Researcher: The target is the HotDog ACOT-type domain of mouse acyl-coenzyme A thioesterase 11: NPTEVQMSQLVLPCHTNHRGELSIGQLLKWIDTTACLSAERHAGCPCVTASMDDIYFDHTISVGQVVNIKAKVNRAFNSSMEVGIQVVSEDLCSEKQWSVCKALATFVAHREL

The starting antibody Fv, numbered sequentially along each chain, is: VH: QVQLQESGPGLVKPSETLSLTCTVSGFPVILSEWHWVRQAPGKGLEWLGVINFLGKTYYNTPFTSRLTISVDTSKNQFSLKLSSVTAADTAVYYCARLVRLALLHWGQGTLVTVSS VL: EIVLTQSPDFQSVTPKEKVTITCRASQSVDNKLHWYQQKPDQSPKLLIKHASTLQSGIPSRFSGSGSGTDFTLTINSLEAEDAATYYCQQSASLLTTFGQGTKLEIK

This is the structural model for those sequences.
């Protein structure tokens, strides 16, 4: 899929709350960035997030874990795209992985001004 | 079950700031997009603006200089402030939640009257 | 700005009859057009999303059609409880807009 984008991020203390867990806000920024790149690959122009839906987090993520985010355009219209997102966390020491969430975003192409 | 409820003063003096809060239950405010819509007596629906899951705001053009929408995650609330009000700002104000581009959940609405 | 123009502004209708309300967009909104019902002294209620998808819990007598610039809300057999004002709304732009509304009354 030519619109597929993957982002991997190591969770550092600056990304976390006082409990050493990845903040929801930081994770949402990474999700949005990855999904936007997927939409922009499809549209060939800047895109803006119109909605982010179905966000549900099954697992907290700690310092030292890696967050892998995959996004791809599932459906496209003339000026909008539906992007599917899958988030997986990984513990490098144990090599175990966990599904963190699946989300659905809608992006609109900015060139329609 | 997601529920929204508007609260704030029902009467505001001209030139002052209209301030409303929407209390959200049944869903974390940080995980959705939140809209304000108003309706003047006997008139149609007028969209005011939105705050998204990243804290970014978009305002309807006539309100860009007067409108502020913000979120308080600790109270699970979002708020509207509209400065320099006139009688034209008298309306029922609704908060609403966006789900897949449609406004699915609405508050009951609160009437705000702008009068001396 | 995307302007939505509804027709008619007002309609008085006999129960059991078919009612058609139109919404025209000033530019294409693809299928990003939604319909709401507002009864007196109540909040708007989502009826139809994405032009034609019926919202859960809405009676099947309601249906929607159209794409691009021309959209229609149909009530196939009007019931007394359907007396309300109906609004279309587009979400193809981040600056979403509503139509001016169509008021239905029962004879």
């Amino acid at each position: 899929n030519p619109t597929e984008v993957q982002m991997s991020q190591l969770v550092l203390p600056c990304h976390t709350n006082h409990r050493g867990e990845l903040s929801i806000g930081q994770l949402l920024k990474w999700i949005d960035t990855t999904a936007c790149l997927s939409a922009e690959r499809h549209a060939g122009c800047p895109c803006v997030t119109a909605s982010m839906d179905d966000i549900y987090f099954d697992h907290t993520i700690s310092v030292g874990q890696v967050v892998n985010i995959k996004a791809k355009v599932n459906r496209a219209f003339n000026s909008s795209m539906e992007v599917g997102i899958q988030v997986v966390s990984e513990d490098l020491c144990s090599e175990k992985q966990w599904s963190v969430c699946k989300a659905l975003a809608t992006f609109v192409a900015h060139r329609e001004l | 079950q997601v529920q929204l409820q508007e609260s704030g003063p029902g009467l505001v003096k001209p030139s002052e700031t209209l301030s409303l809060t929407c209390t959200v239950s049944g869903f974390p405010v940080i995980l959705s997009e939140w809209h304000w819509v108003r309706q003047a007596p006997g008139k149609g629906l007028e969209w005011l603006g939105v705050i998204n899951f990243l804290g970014k705001t978009y305002y309807n053009t006539p309100f860009t200089s007067r409108l502020t929408i913000s979120v308080d995650t600790s109270k699970n609330q979002f708020s509207l402030k509209l400065s320099s009000v006139t009688a034209a700002d008298t309306a029922v104000y609704y908060c609403a939640r966006l789900v897949r581009l449609a406004l699915l959940h609405w508050g009951q609405g609160t009437l705000v009257t702008v009068s001396s | 700005e995307i302007v939505l123009t509804q027709s008619p502004d007002f309609q008085s209708v006999t129960p059991k009859e078919k009612v058609t309300i139109t919404c025209r967009a000033s530019q294409s909104v693809d299928n990003k057009l939604h319909w709401y019902q507002q009864k007196p002294d109540q909040s708007p209620k989502l009826l139809i999303k994405h032009a034609s998808t019926l919202q859960s819990g809405i009676p099947s007598r309601f249906s929607g059609s159209g794409s691009g610039t021309d959209f229609t809300l149909t009530i196939n057999s009007l019931e007394a409880e359907d007396a309300a004002t109906y609004y279309c709304q587009q979400s193809a732009s981040l600056l979403t807009t509503f139509g001016q509304g169509t008021k239905l009354e029962i004879k």

Modeller: All structures and effects here come from comparing computed predictions, not from measurements.

Researcher: What does H:I30H+H:E33N+H:F53M+L:A92Y do, with H: and L: marking the binder's heavy and light chains?

Modeller: H:I30 touches target I24, H:E33 meets S51 and the M52 backbone, H:F53 lies against L28, D32, T49 and M52, and L:A92 grazes V108 and E112. The variant is predicted to weaken binding. Asparagine hydrogen-bonds to the A50 backbone and tyrosine to S79, but methionine keeps only L28 and M52, perhaps covering too little surface.

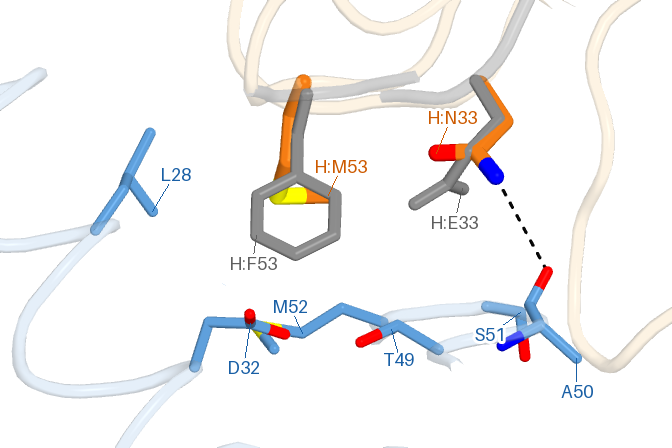
H:F53M and H:E33N near L28, D32 and M52, with old side chains gray, new ones orange and target residues blue. These views use one predicted model apiece and draw its polar contacts as dashes; some don't hold up in repeat predictions, and the text doesn't count them.

Researcher: And H:E33Y+H:L104Q+L:K32N+L:T96Y?

Modeller: Only H:E33 has substantial contacts, though L:K32 brushes F77, S80 and E82. These swaps are predicted to destabilize the complex greatly. No reliable pose emerges to show why.

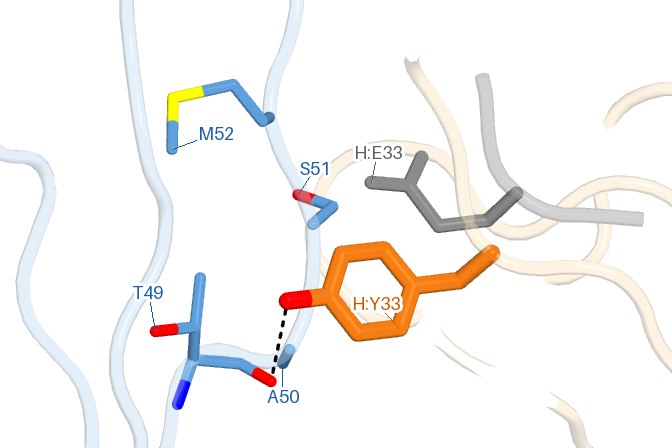
H:E33Y beside target T49 through M52.

Researcher: What about H:F53H+H:K56R+L:N31I?

Modeller: H:F53 spans a target helix and strand, H:K56 has no stable partner, and L:N31 touches F77. Binding is predicted to weaken. Histidine hydrogen-bonds to D32 and isoleucine keeps F77, but H:H53 leaves L28 and H:L54 leaves K29. Reduced helix packing may outweigh the new bond.

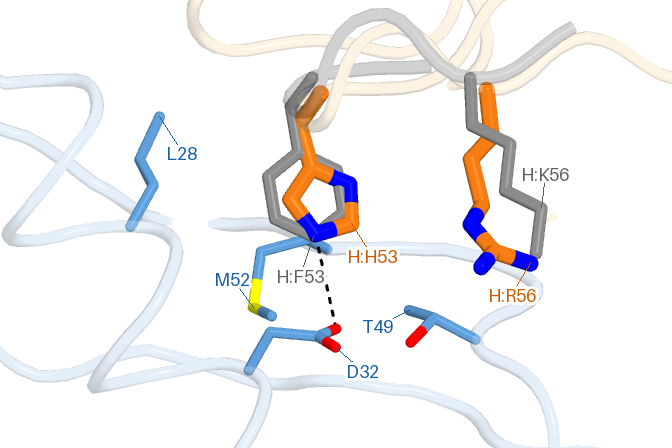
H:F53H and H:K56R with target L28, D32, T49 and M52.

Researcher: How does H:L54V+H:Y58I+H:R100S+L:L94V fare?

Modeller: H:L54 covers L28, K29 and D32, while H:R100 contacts D53 and L104 and pairs with D54. L:L94 meets A50 and V48, which H:Y58 skims. The prediction is much weaker binding, without a dependable pose. Shortening several contacting side chains together plausibly removes too much support.

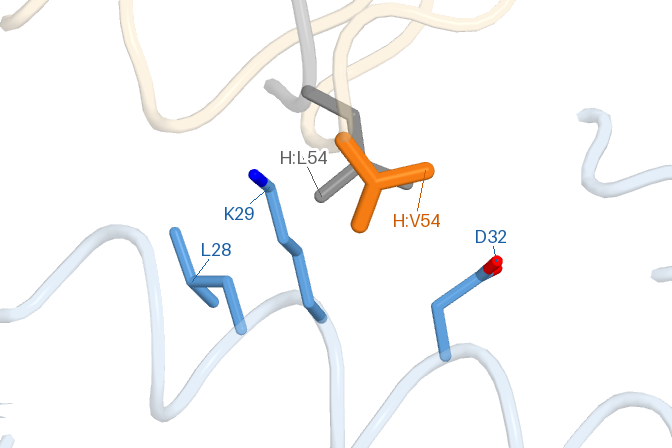
H:L54V facing target L28, K29 and D32.

Researcher: And H:R100Y+H:L101N+L:D30L+L:L94W?

Modeller: Besides H:R100 and L:L94, this replaces H:L101, on A50, S51 and T106, and L:D30, on F77 and N78. It is predicted to destabilize the complex. The antibody docks differently, with heavy CDR3 along F57 through T60, L:W94 on K96 and L:L30 unengaged. These contacts apparently fail to replace the original ones.

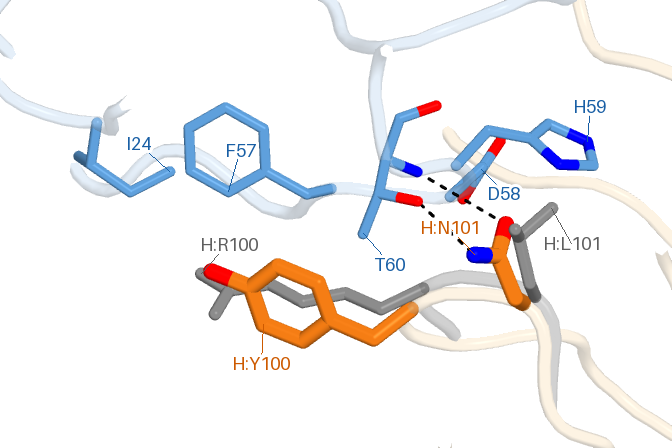
H:R100Y and H:L101N near target F57 through T60, with the old binder overlaid on the new pose.

Researcher: What happens with H:F53H+H:L104S+L:K32F+L:T96Y?

Modeller: H:F53 sits between L28 and M52, L:K32 lightly touches the F77 region, and the others lack steady contacts. Binding is predicted to weaken sharply. Histidine bonds to D32 and phenylalanine meets F77, while L:N31 loses F77 and H:R100 loses target L104. These modest shifts hardly explain so large a drop.

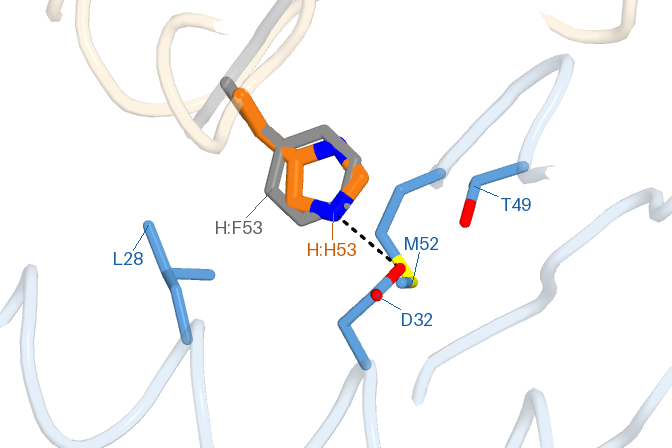
H:F53H among target L28, D32, T49 and M52.

Researcher: And H:F53H+H:L98G+L:N31I?

Modeller: H:L98 rests on S51, H:F53 on the helix and strand, and L:N31 on F77. A large destabilization is predicted, and the pose is uncertain. Glycine might loosen heavy CDR3 in this combination, but its effect is not isolated.

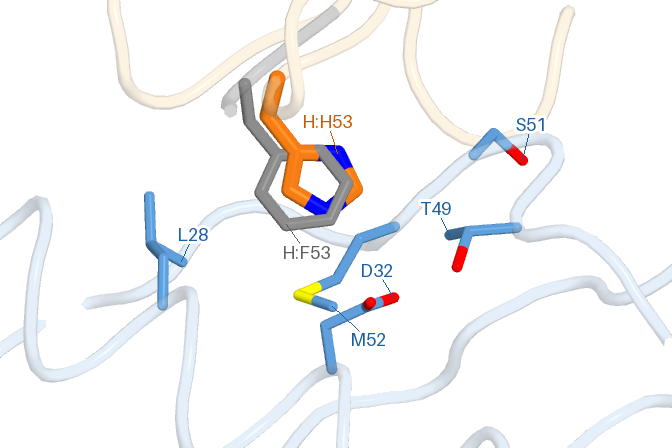
H:F53H near target L28, D32, S51 and M52.

Researcher: What of H:E33S+H:V99H+H:L101N+L:N31V?

Modeller: H:E33 and H:L101 both meet S51, H:V99 grazes D53, and L:N31 touches F77. The variant is predicted to weaken binding greatly. Histidine bonds to D53 and asparagine to S51, but packing on I24, L28 and F77 diminishes. Polar bonds seem poor compensation for that hydrophobic contact.

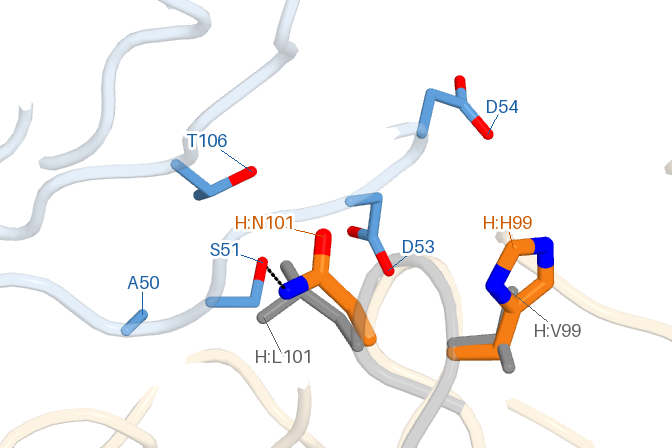
H:L101N and H:V99H around target S51, D53 and T106.

Researcher: How about H:E33F+H:F53H+L:N31I+L:T96N?

Modeller: H:E33 bonds to the M52 backbone but sits near the similarly charged D53. H:F53 and L:N31 have the contacts just described, and L:T96 has no steady ones. This is predicted to strengthen binding and becomes the incumbent. H:F33 lies along T49, A50, S51 and M52, H:H53 bonds to D32, L:I31 keeps F77, and H:I30 gains L28.

H:F53H and L:N31I also appear together in losing variants, so H:E33F is the likeliest contributor, covering the strand while removing charge repulsion. It is not separated from L:T96N, however.

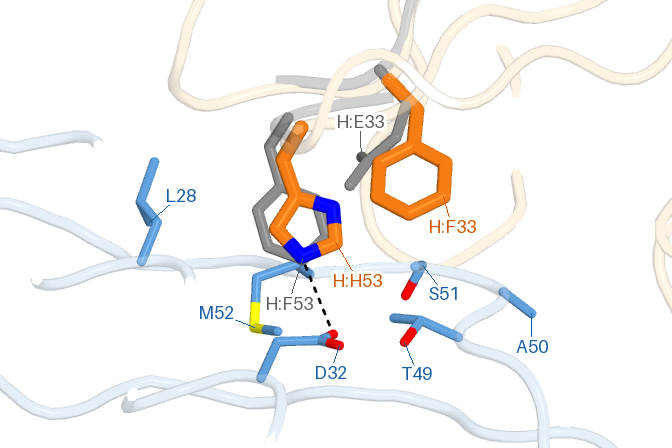
H:F53H and H:E33F with target D32 and T49 through M52.

Researcher: What does H:K56R+H:L101G+L:N96Y do?

Modeller: Of these, only H:L101 engages the target, at A50, S51 and T106. The complex is predicted to be far less stable, with no trustworthy pose. Lost leucine packing combined with a bulky tyrosine could be responsible.

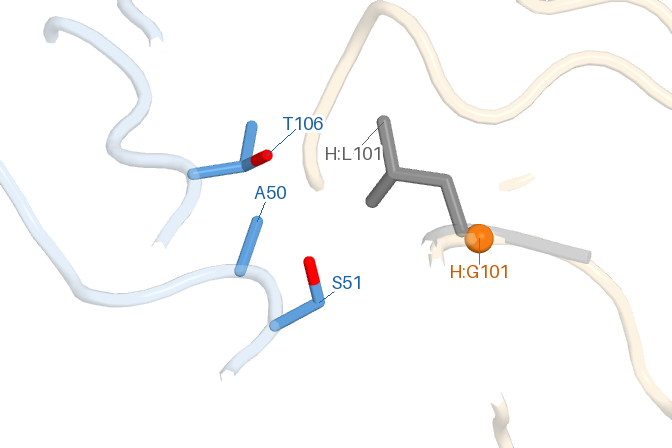
H:L101G opposite target A50, S51 and T106.

Researcher: And H:L31V+H:L54E+H:V99R+L:D30Q?

Modeller: H:L31 nestles against L28, I55 and F57, and H:L54 against L28, K29 and D32. H:V99 skims D53, and L:D30 holds F77 and N78. Predicted binding weakens drastically, leaving the placement unresolved. Valine may underfill the hydrophobic patch, and glutamate may repel D32.

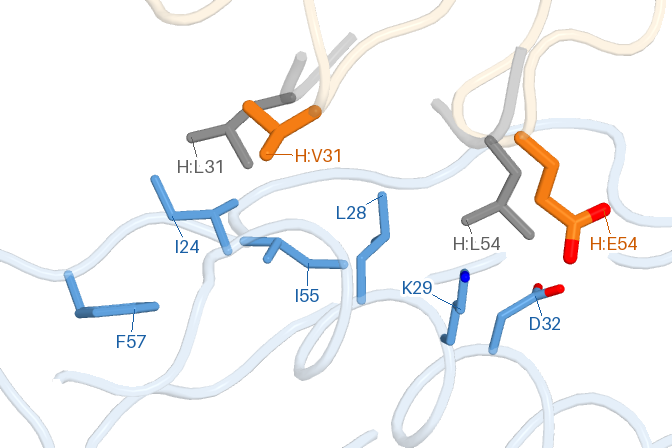
H:L31V and H:L54E near target L28, D32, I55 and F57.

Researcher: What about H:K56R+L:K32H+L:Q55E?

Modeller: In the incumbent, L:K32 touches F77 and forms a salt bridge with E82, while the others lack lasting contacts. The variant is predicted to stabilize the complex, and its swaps carry forward. L:H32 keeps F77 and trades the bridge for packing and a hydrogen bond at S80. A polar ring may suit this mixed surface, although the other swaps, still out of contact, could contribute.

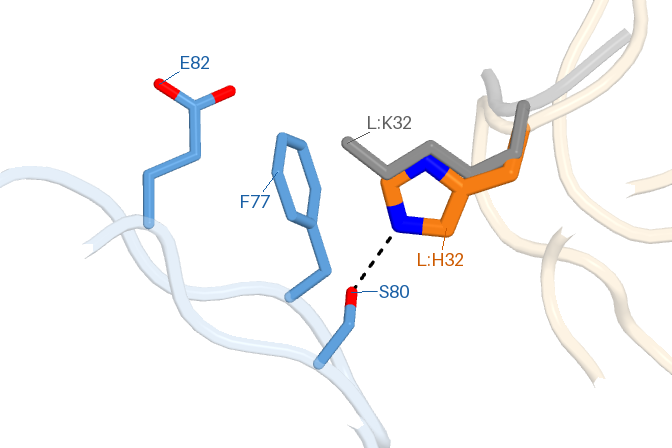
L:K32H beside target F77, S80 and E82.

Researcher: And H:L104S+L:H32F+L:N96Y?

Modeller: Only L:H32 has steady partners, F77 and S80. Predicted binding is about unchanged, so the incumbent stays. Phenylalanine retains F77 without S80, tyrosine brushes A50, L:D30 gains a bond to N78, and H:L31 loses F57. The S80 bond appears dispensable here.

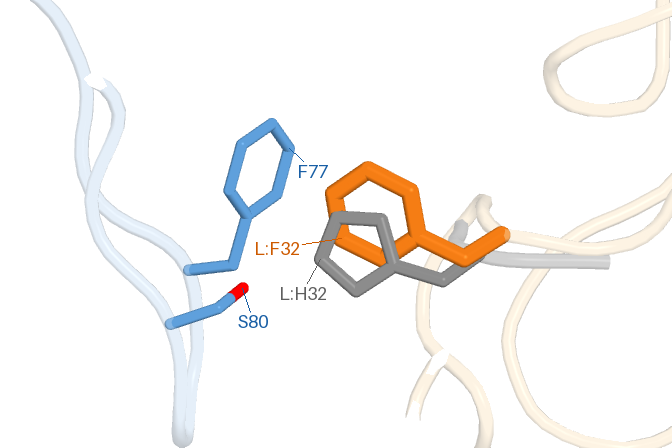
L:H32F with target F77 and S80.

Researcher: How does H:P28L+H:L98G+L:A92S+L:S93G fare?

Modeller: H:L98 contacts S51, L:A92 grazes V108, and the others are unengaged. Predicted stability hardly moves, and the incumbent remains. Faint contacts with I24, D53 and V108 and a bond to N78 appear, perhaps offsetting reduced packing at S51, F57, L28 and V108.

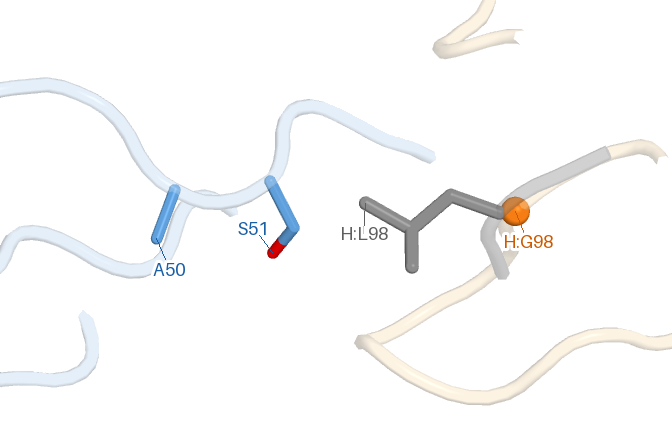
H:L98G next to target A50 and S51.

Researcher: And H:P28L+H:L98G+L:S52T+L:N96P?

Modeller: Only H:L98 makes steady contact, at S51. This set is predicted to destabilize the complex severely, and no clear pose forms. The same heavy-chain swaps are tolerated in the previous variant, so suspicion falls on the light chain, where proline might distort CDR3.

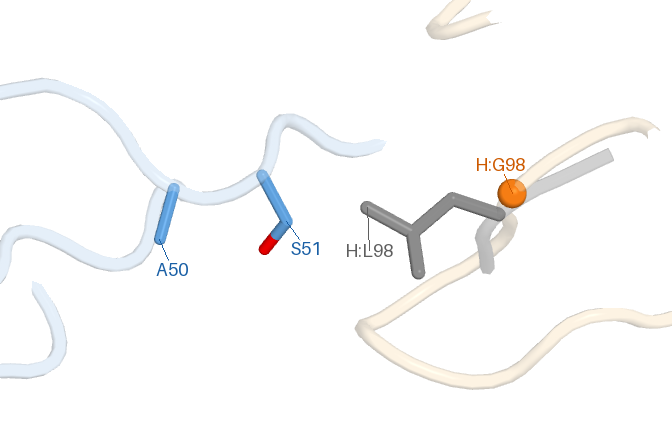
Target A50 and S51 alongside H:L98G.

Researcher: What of H:N52D+H:G55A+L:A92S+L:S93G?

Modeller: These positions offer only L:A92's glancing contact with V108. The variant is predicted to strengthen binding slightly and becomes the incumbent. L:S92 and L:G93 merely skim V108, but H:R56 now forms a salt bridge with D32 and a hydrogen bond to T49, and H:H53 packs against D32. The heavy-chain swaps may act indirectly by reshaping CDR2.

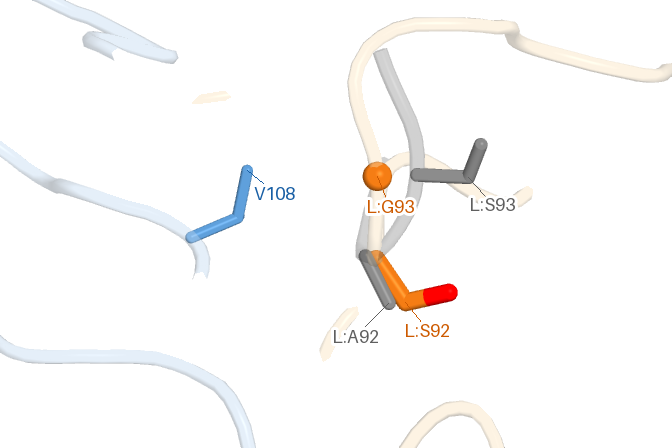
L:A92S and L:S93G near target V108.

Researcher: And H:L98N+H:L101G+L:H32F+L:S92A?

Modeller: Both leucines touch S51, with H:L101 also on A50 and T106. L:H32 holds F77 and S80, and L:S92 brushes V108. Binding is predicted to stay about level, so the incumbent stands. H:N98 and H:G101 scarcely reach the strand, but L:F32 covers F77 and T106, and L:S28 bonds to N78, possibly compensating.

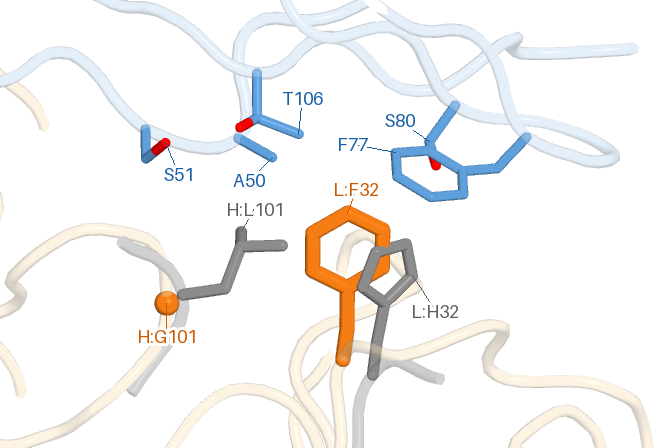
L:H32F and H:L101G around target S51, F77 and T106.

Researcher: Which design comes out best?

Modeller: The one carrying H:E33F+H:N52D+H:F53H+H:G55A+H:K56R and L:N31I+L:K32H+L:Q55E+L:A92S+L:S93G+L:T96N, predicted to bind far more strongly than the start: VH: QVQLQESGPGLVKPSETLSLTCTVSGFPVILSFWHWVRQAPGKGLEWLGVIDHLARTYYNTPFTSRLTISVDTSKNQFSLKLSSVTAADTAVYYCARLVRLALLHWGQGTLVTVSS VL: EIVLTQSPDFQSVTPKEKVTITCRASQSVDIHLHWYQQKPDQSPKLLIKHASTLESGIPSRFSGSGSGTDFTLTINSLEAEDAATYYCQQSSGLLNTFGQGTKLEIK

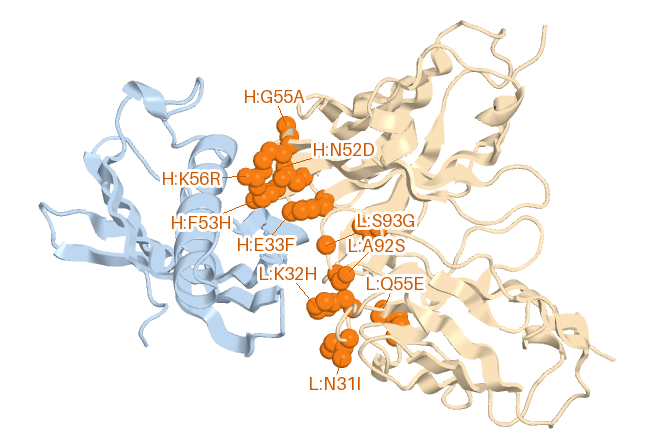
The whole final complex, with the target pale blue, the binder pale orange and side chains that differ from the start as orange spheres.

Researcher: What does this target want from a binder?

Modeller: The predictions favor aliphatic side chains at H:I30, H:L31 and H:L54 over the I24, L28, I55 and F57 patch, and phenylalanine at H:F33 along T49 through M52. Target D32 suits a hydrogen-bonding H:H53 and a positive H:R56, while H:R100 meets acidic D53 and E82. On the light chain, they favor L:D30 bonding to N78, L:I31 and a ring such as L:H32 against F77, and hydrophobic L:L94 on V48 and V108.

H:L98 and H:L101 cover S51 and can shrink only in some combinations. The predictions argue against acids facing D53 or D32, trimming several hydrophobic contacts together, and possibly proline in light CDR3. Because every variant combines swaps, each of these preferences remains an inference.